# Side-chain swaps in a nanobody against a JAB domain protein

The target is a JAB domain-containing protein from Anaerolinea: MRFPEDMVEQILNHMQGNLQEERCGLIGGVNGEAHLFLPITNILHSPTRFRMDASEQWQAFQTFEAQGLELMAIVHSHPNGPSVPSPTDLAEFAYPGVLYLIAAPTAEGWQLRGFWLDEGQIREEGLEISRNASS

The starting nanobody (VHH) is: QVQLQESGGGLVQAGGSLRLSCAASGITIRGNFLAWYRQTPGKQRERIAIIDSNSYAAYVDSVKGRFTISRDDAKNTMYLQMNSLIPEDTAVYYCNLAAIPDGRMKEFWGRGTQVTVSS

Modelled complex:
Amino acid sequence: MRFPEDMVEQILNHMQGNLQEERCGLIGGVNGEAHLFLPITNILHSPTRFRMDASEQWQAFQTFEAQGLELMAIVHSHPNGPSVPSPTDLAEFAYPGVLYLIAAPTAEGWQLRGFWLDEGQIREEGLEISRNASS
Amino acid sequence: QVQLQESGGGLVQAGGSLRLSCAASGITIRGNFLAWYRQTPGKQRERIAIIDSNSYAAYVDSVKGRFTISRDDAKNTMYLQMNSLIPEDTAVYYCNLAAIPDGRMKEFWGRGTQVTVSS
Repeated sequence: MRFPEDMVEQILNHMQGNLQEERCGLIGGVNGEAHLFLPITNILHSPTRFRMDASEQWQAFQTFEAQGLELMAIVHSHPNGPSVPSPTDLAEFAYPGVLYLIAAPTAEGWQLRGFWLDEGQIREEGLEISRNASS
Repeated sequence: QVQLQESGGGLVQAGGSLRLSCAASGITIRGNFLAWYRQTPGKQRERIAIIDSNSYAAYVDSVKGRFTISRDDAKNTMYLQMNSLIPEDTAVYYCNLAAIPDGRMKEFWGRGTQVTVSS
């Protein structure tokens, strides 16, 4: 799964925009390569749970379809850690076959980790971060 | 094979109420987005209410506080409770289901049900 470096920066900046709540978004891509990040409002405004606004999610799906993209990943932050999916994340996961990303602080700064969630199991996916093509 | 069937439309006086139903077959509504649209002649369909897989709903301003979308996943049916109806609510109402199998969105539409609000 490949992510442009500038997109990872966009994601992590969004996730750090309010440390008193989990923040979230959706990623559109094709052939395992991420093309578009859309931030989504967390309507719960909670540091430990998130719920994406339904109208914004719908608009994001329409945007992906219009650009020939698939829903590749769902991302949210754990501003207080840990950098892995929670039991609540597992219980409320709604997108089978979609990569699940957690943004969280570590000793080396905020980092993004990816996971596959399947039948209550967690398997980490190594993320490949690519440099911008324009350079 | 997927079918969405609206019911509960009809003629009602201003100030009255109606409850629309949308029964799905050939697909489960569980885990999917559901929406109500309405359309008047010569205008584009307008999404007026949407409900996610966990029953969180959003509404356009013109119906907020008067209409309530709900879902019953066990009966494979969603609803629109329409209260305090006004003549401007006269339209064909369509149910819509969006599924995201393998990350690709697919939409399904009902045939529509007429709601007519008389003064």

Residues are numbered sequentially along each chain, without an antibody numbering scheme. Every structure and binding outcome here comes from prediction, and none is measured.

The site spans a target helix bearing Ala54, Ser55, Gln57, Trp58, Phe61, Gln62 and Glu65, a strand with Glu70 and Leu71, and nearby loops. The nanobody lays Phe33 (CDR1) and Ile50 (CDR2) against the helix, while framework residues Tyr37 and Arg47 hydrogen-bond to it. CDR2 also meets target Ile43 and Arg51, and CDR3 reaches from helix to strand.

Each variant is built on and compared with the reference, the best design so far, which is initially the starting nanobody.

## D52K and E107D

Predicted affinity decreases sharply when D52K in CDR2 is combined with E107D in CDR3. Binder Asp52 lies near target Arg51 and Glu107 grazes target Trp58 and Gln62, but the variant cannot be placed reliably. Lysine may repel the arginine, although the shorter acid at 107 could also contribute.

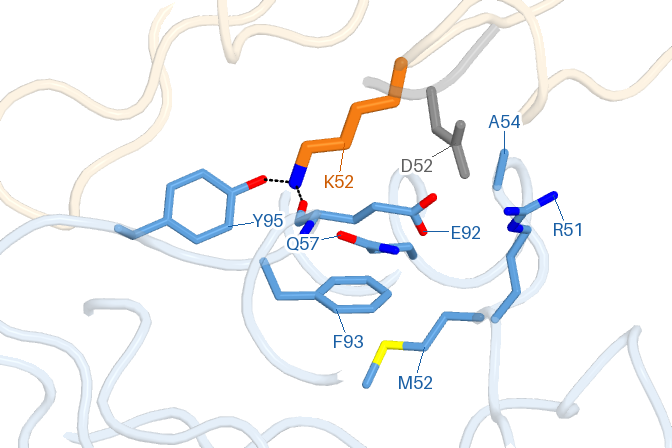
D52K near target Arg51, Met52, Ala54 and Gln57, with the old side chain gray, the new one orange and target residues blue. These views use one predicted model apiece and draw its polar contacts as dashes; some don't hold up in repeat predictions, and the text doesn't count them.

## Y56F

This CDR2 swap is predicted to be neutral. Binder Tyr56 rests against target Ile43 and Arg51, whereas phenylalanine keeps only Arg51. The hydroxyl appears dispensable, but removing it gains nothing, so the reference stays.

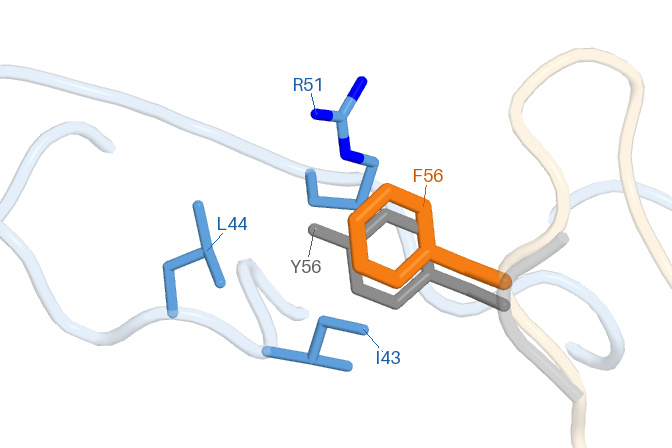
Y56F with target Ile43, Leu44 and Arg51.

## E107V

E107V underperforms in silico and is dropped. The binder's glutamate brushes target Trp58 and Gln62, while valine reaches only the tryptophan. Even a light contact may favor a long, polar side chain when the partner is an amide.

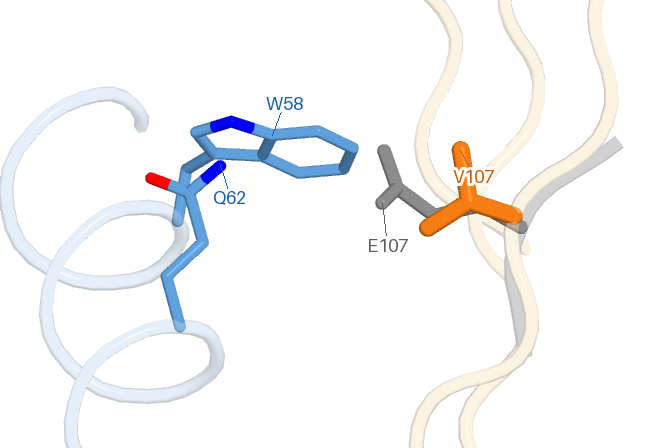
E107V beside target Trp58 and Gln62.

## I50M and D102E

Together, I50M and D102E are computed to be unfavorable. Binder Met50 adds target Ser55 to the Ala54 and Trp58 contacts of isoleucine, and CDR3 position 102 stays at the fringe of target Glu70. Binder Ile100 gains target Tyr95, while Met105 loses target Gln62. These shifts do not clearly explain the decline.

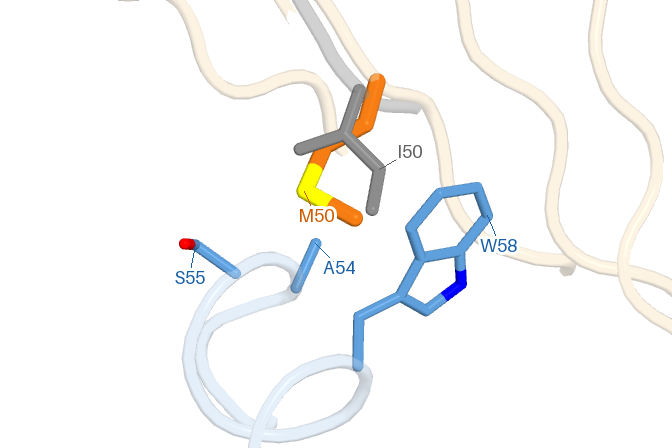
I50M against target Ala54, Ser55 and Trp58.

## A98D and D102H

The CDR3 pair A98D and D102H is predicted to be strongly deleterious, and no dependable complex emerges. Binder Ala98 sits against target Trp58, where burying a carboxylate would probably be costly. Asp102 only skims target Glu70, making it the less likely cause, though the swaps are not separated.

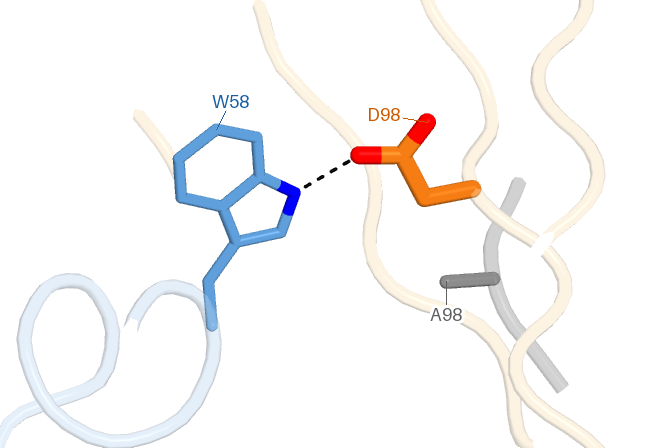
A98D next to target Trp58.

## N54T and G103R

Predicted affinity holds level with N54T and G103R, and neither is kept. In CDR3, Arg103 retains glycine's backbone hydrogen bond to target Leu71, adds packing against target Glu70, Leu71 and Val98, and forms a salt bridge with Glu70. Binder Arg104 also pairs with target Glu65. In CDR2, however, Thr54 largely gives up asparagine's contact with target Arg51, so a gain and a loss may cancel.

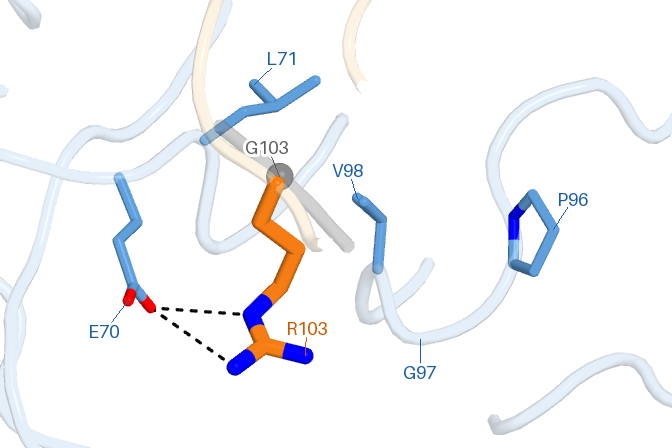
G103R among target Glu70, Leu71 and Val98.

## I100L and G103R

Paired with I100L, G103R outperforms the reference in silico. Binder Leu100 covers target Phe61 and Leu71, just as isoleucine does. Arg103 again lies along the strand and pairs with target Glu70, Arg104 bridges to target Glu65, and Met105 gains target Trp58. Charge complementarity is a plausible reason, though leucine's shape may help too. This variant becomes the reference.

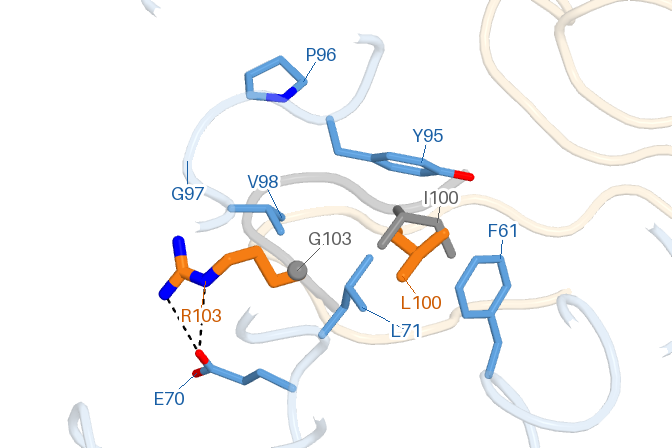
G103R and I100L with target Phe61, Glu70, Leu71 and Val98.

## N54D and A98G

Predicted affinity increases with N54D and A98G, and both are carried forward. Binder Asp54 keeps asparagine's packing against target Arg51 and adds a salt bridge, as a carboxylate can and an amide cannot.

Binder Gly98 withdraws from target Trp58, as does Arg47, while Glu107 settles against that ring. Arg47 gains a hydrogen bond to the backbone of target Ser55, and Met105 contacts target Glu65. Either the new ion pair or this repacking could account for the gain.

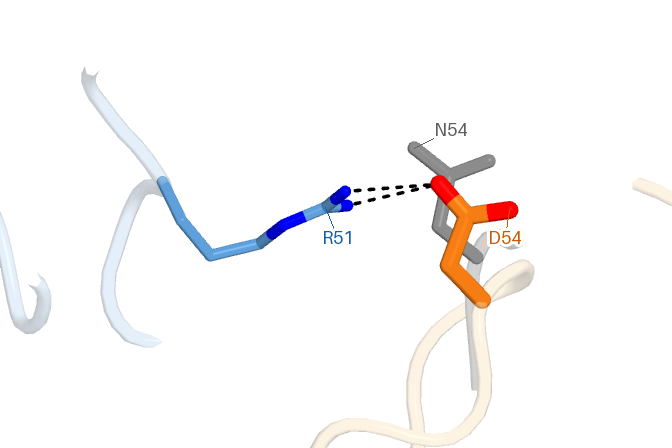
N54D facing target Arg51.

## F33M and I50K

F33M with I50K is computed to be highly unfavorable, leaving the binding mode uncertain. In the reference, binder Phe33 covers target Ala54, Gln57, Trp58 and Phe61, and Ile50 meets target Ala54, Ser55 and Trp58. Losing a ring and introducing a charge could each disrupt this largely nonpolar patch.

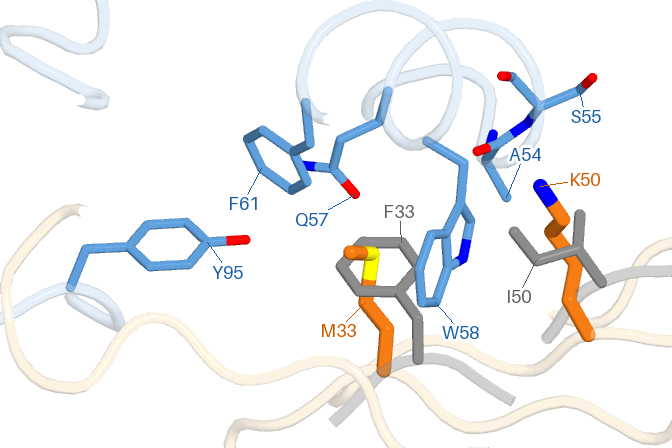
F33M and I50K at target Ala54, Ser55, Gln57, Trp58 and Phe61.

## M105P

M105P in CDR3 is predicted to be beneficial and becomes the new reference. Proline touches the same target residues as methionine: Trp58, Phe61, Gln62 and Glu65. The contacts therefore do not explain the gain. Proline restricts the backbone and packs well against aromatic rings, so it may hold the loop in a suitable shape.

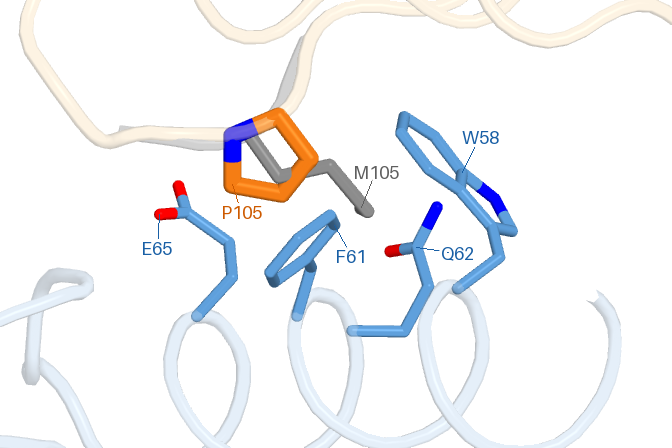
M105P against target Trp58, Phe61, Gln62 and Glu65.

## F33S

Predicted affinity decreases steeply with F33S alone, and the nanobody no longer has a convincing placement. Serine is too small and polar to replace a ring spanning target Ala54, Gln57, Trp58 and Phe61. This single swap suggests that binder Phe33 anchors the interface.

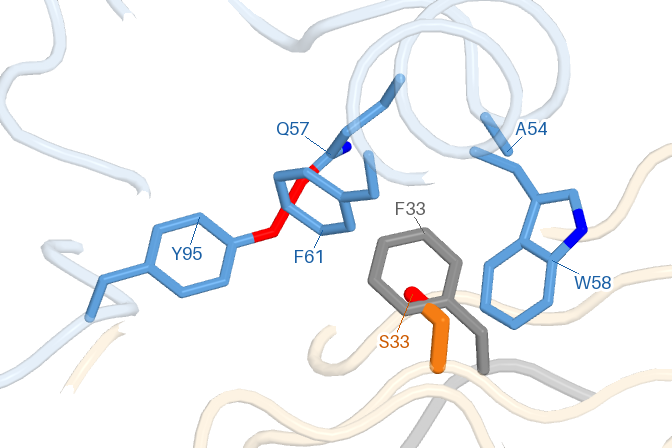
F33S with target Ala54, Gln57, Trp58 and Phe61.

## I50V

I50V underperforms in silico by a wide margin. Valine, one carbon smaller, still contacts target Ala54, Ser55 and Trp58, but the surroundings shift. Binder Tyr37, Arg47 and Ala58 gain contacts with the helix. Meanwhile, binder Arg103 loses its packing on target Leu71, Arg104 its salt bridge to target Glu65, and Pro105 its contact with target Trp58. Isoleucine's exact shape may seat the nanobody so that CDR3 fits.

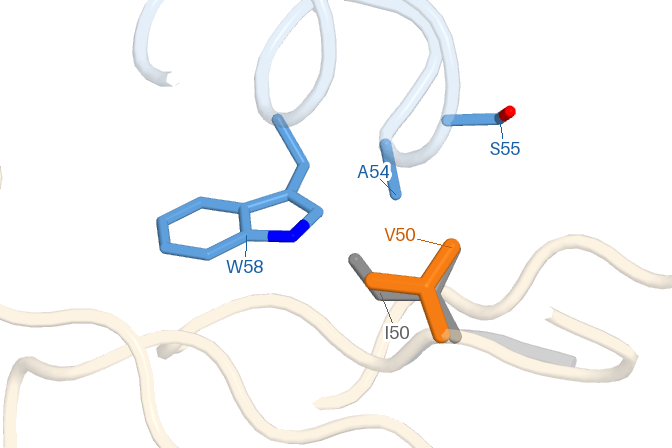
I50V beside target Ala54, Ser55 and Trp58.

## R103G

Restoring glycine with R103G is predicted to be deleterious. The packing against target Glu70, Leu71 and Val98 disappears along with the Glu70 salt bridge. Even the backbone hydrogen bond to Leu71, which glycine makes in the starting design, is absent. This reversal shows that binder Arg103 contributes in its own right in the current reference, so it stays.

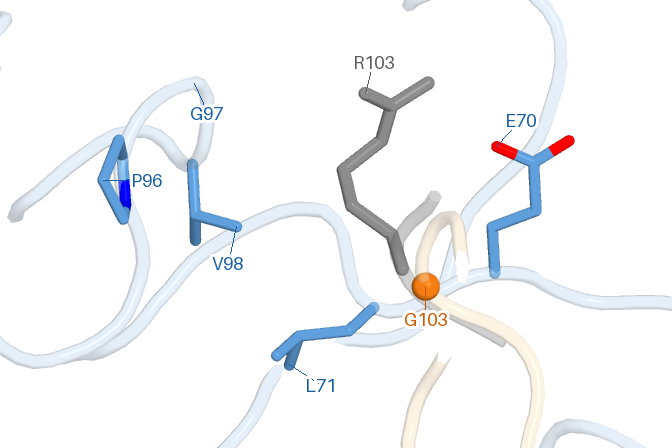
R103G near target Glu70, Leu71 and Val98.

## A58K and R103V

A large decrease in predicted affinity follows A58K and R103V, with no trustworthy model of the complex. Valine cannot reproduce arginine's salt bridge to target Glu70. In CDR2, binder Ala58 lies just beside target Asp53 and Ser55, where lysine might be crowded despite the nearby acid. Their separate effects are unknown.

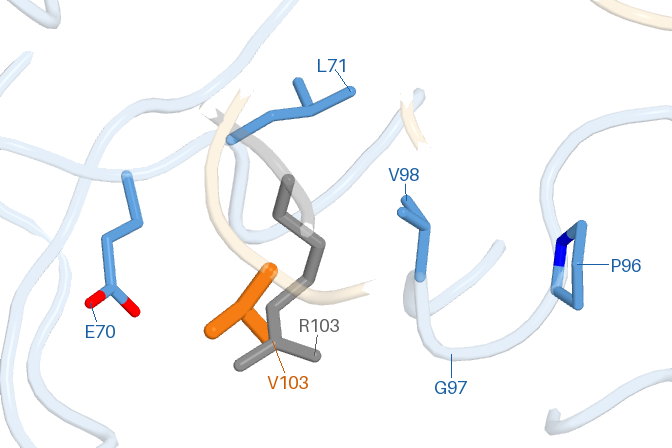
R103V with target Glu70, Leu71 and Val98.

## D52Y and E107T

D52Y plus E107T is computed to be very unfavorable, and the docking becomes unreliable. Both original residues are by now well engaged: binder Asp52 forms a salt bridge with target Arg51, while Glu107 leans on target Trp58 and hydrogen-bonds to Gln62. Tyrosine removes the charge at 52, and threonine is probably too short at 107.

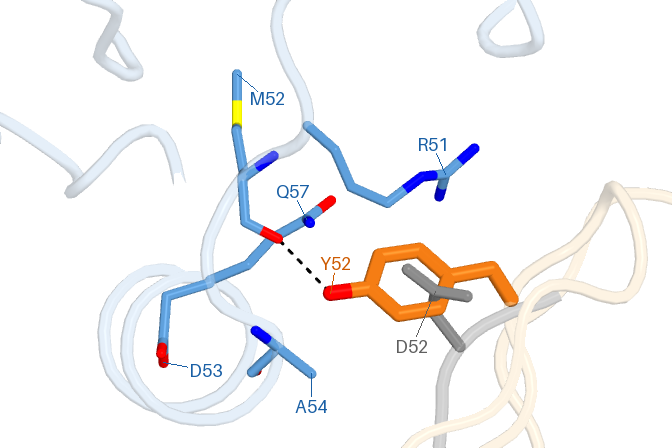
D52Y near target Arg51, Asp53 and Ala54.

## Y56F and A99F

Y56F with A99F performs on par with the reference in silico and is not adopted. Binder Phe56 here keeps both of tyrosine's partners, target Ile43 and Arg51. CDR3 position 99 only grazes target Trp58 with either side chain, and binder Pro105 loses target Gln62. The extra bulk at 99 seems to find nothing to fill.

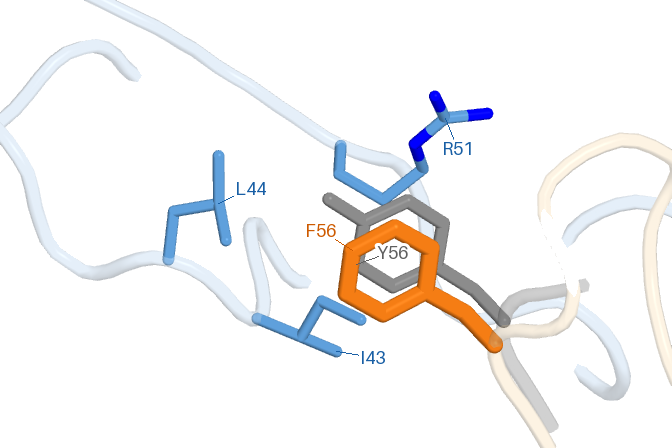
Y56F alongside target Ile43, Leu44 and Arg51.

## I50Y and A99V

The combination of I50Y and A99V is predicted to be severely deleterious and yields no credible bound arrangement. Tyrosine may be too large for the space binder Ile50 occupies against target Ala54, Ser55 and Trp58. Position 99 has only marginal contact with Trp58 and accepted phenylalanine, so it is less suspect, though valine's branching could matter.

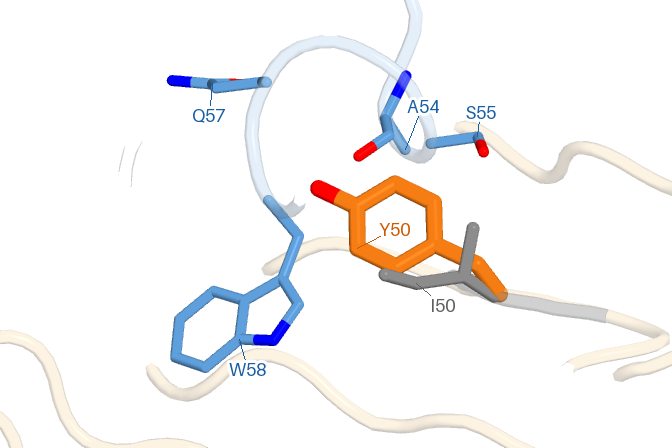
I50Y, with the variant laid onto the earlier design's pose, near target Ala54, Ser55, Gln57 and Trp58.

## L100F and P105S

Predicted affinity decreases greatly with L100F and P105S, and the complex is not modelled with confidence. Binder Leu100 fits among target Phe61, Leu71 and Tyr95, where a rigid ring may clash. Serine gives up proline's backbone restraint and its nonpolar surface against target Trp58 and Phe61. Either change could be responsible.

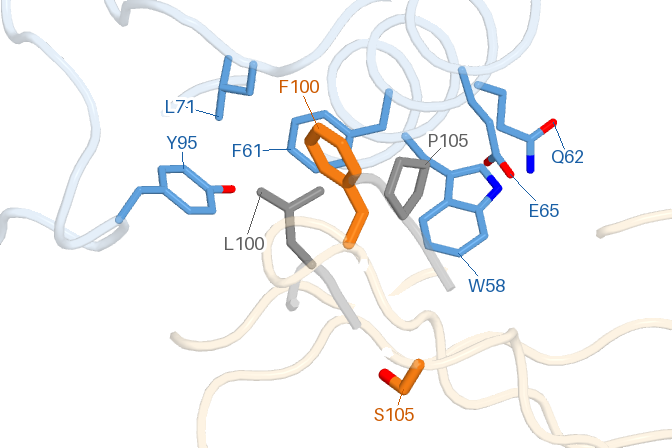
L100F and P105S with target Trp58, Phe61, Leu71 and Tyr95.

## The resulting design

The best design overall is the reference established by M105P, which also carries N54D, A98G, I100L and G103R. It far outperforms the starting nanobody in silico, and its interface is predicted with confidence.

Its sequence is: QVQLQESGGGLVQAGGSLRLSCAASGITIRGNFLAWYRQTPGKQRERIAIIDSDSYAAYVDSVKGRFTISRDDAKNTMYLQMNSLIPEDTAVYYCNLGALPDRRPKEFWGRGTQVTVSS

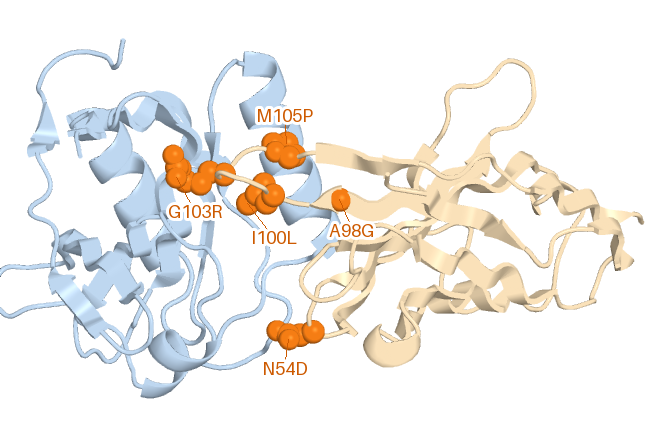
The whole final complex, with the target pale blue, the binder pale orange and side chains that differ from the start as orange spheres.

## What this target wants

The predictions favor closely fitted nonpolar side chains around target Trp58 and Phe61: phenylalanine at binder position 33, isoleucine at 50 and proline at 105. Leucine at 100 and glycine at 98 suit this patch too, although neither is tested alone.

Around that core, the models favor complementary charges. Binder Asp52 and Asp54 face target Arg51, Arg103 pairs with target Glu70 while its backbone bonds to Leu71, and Arg104 reaches target Glu65. Binder Arg47 and the long side chain of Glu107 supply hydrogen bonds to target Ser55 and Gln62, respectively. Binder positions 56 and 99 tolerate phenylalanine without predicted benefit.

The predictions argue against shrinking binder Phe33 or Ile50, or replacing Arg103 or Glu107 with small uncharged residues. Paired swaps suggest, less firmly, avoiding added charge at binder positions 50 and 98, aromatic bulk at 50 and 100, and loss of the acid at 52.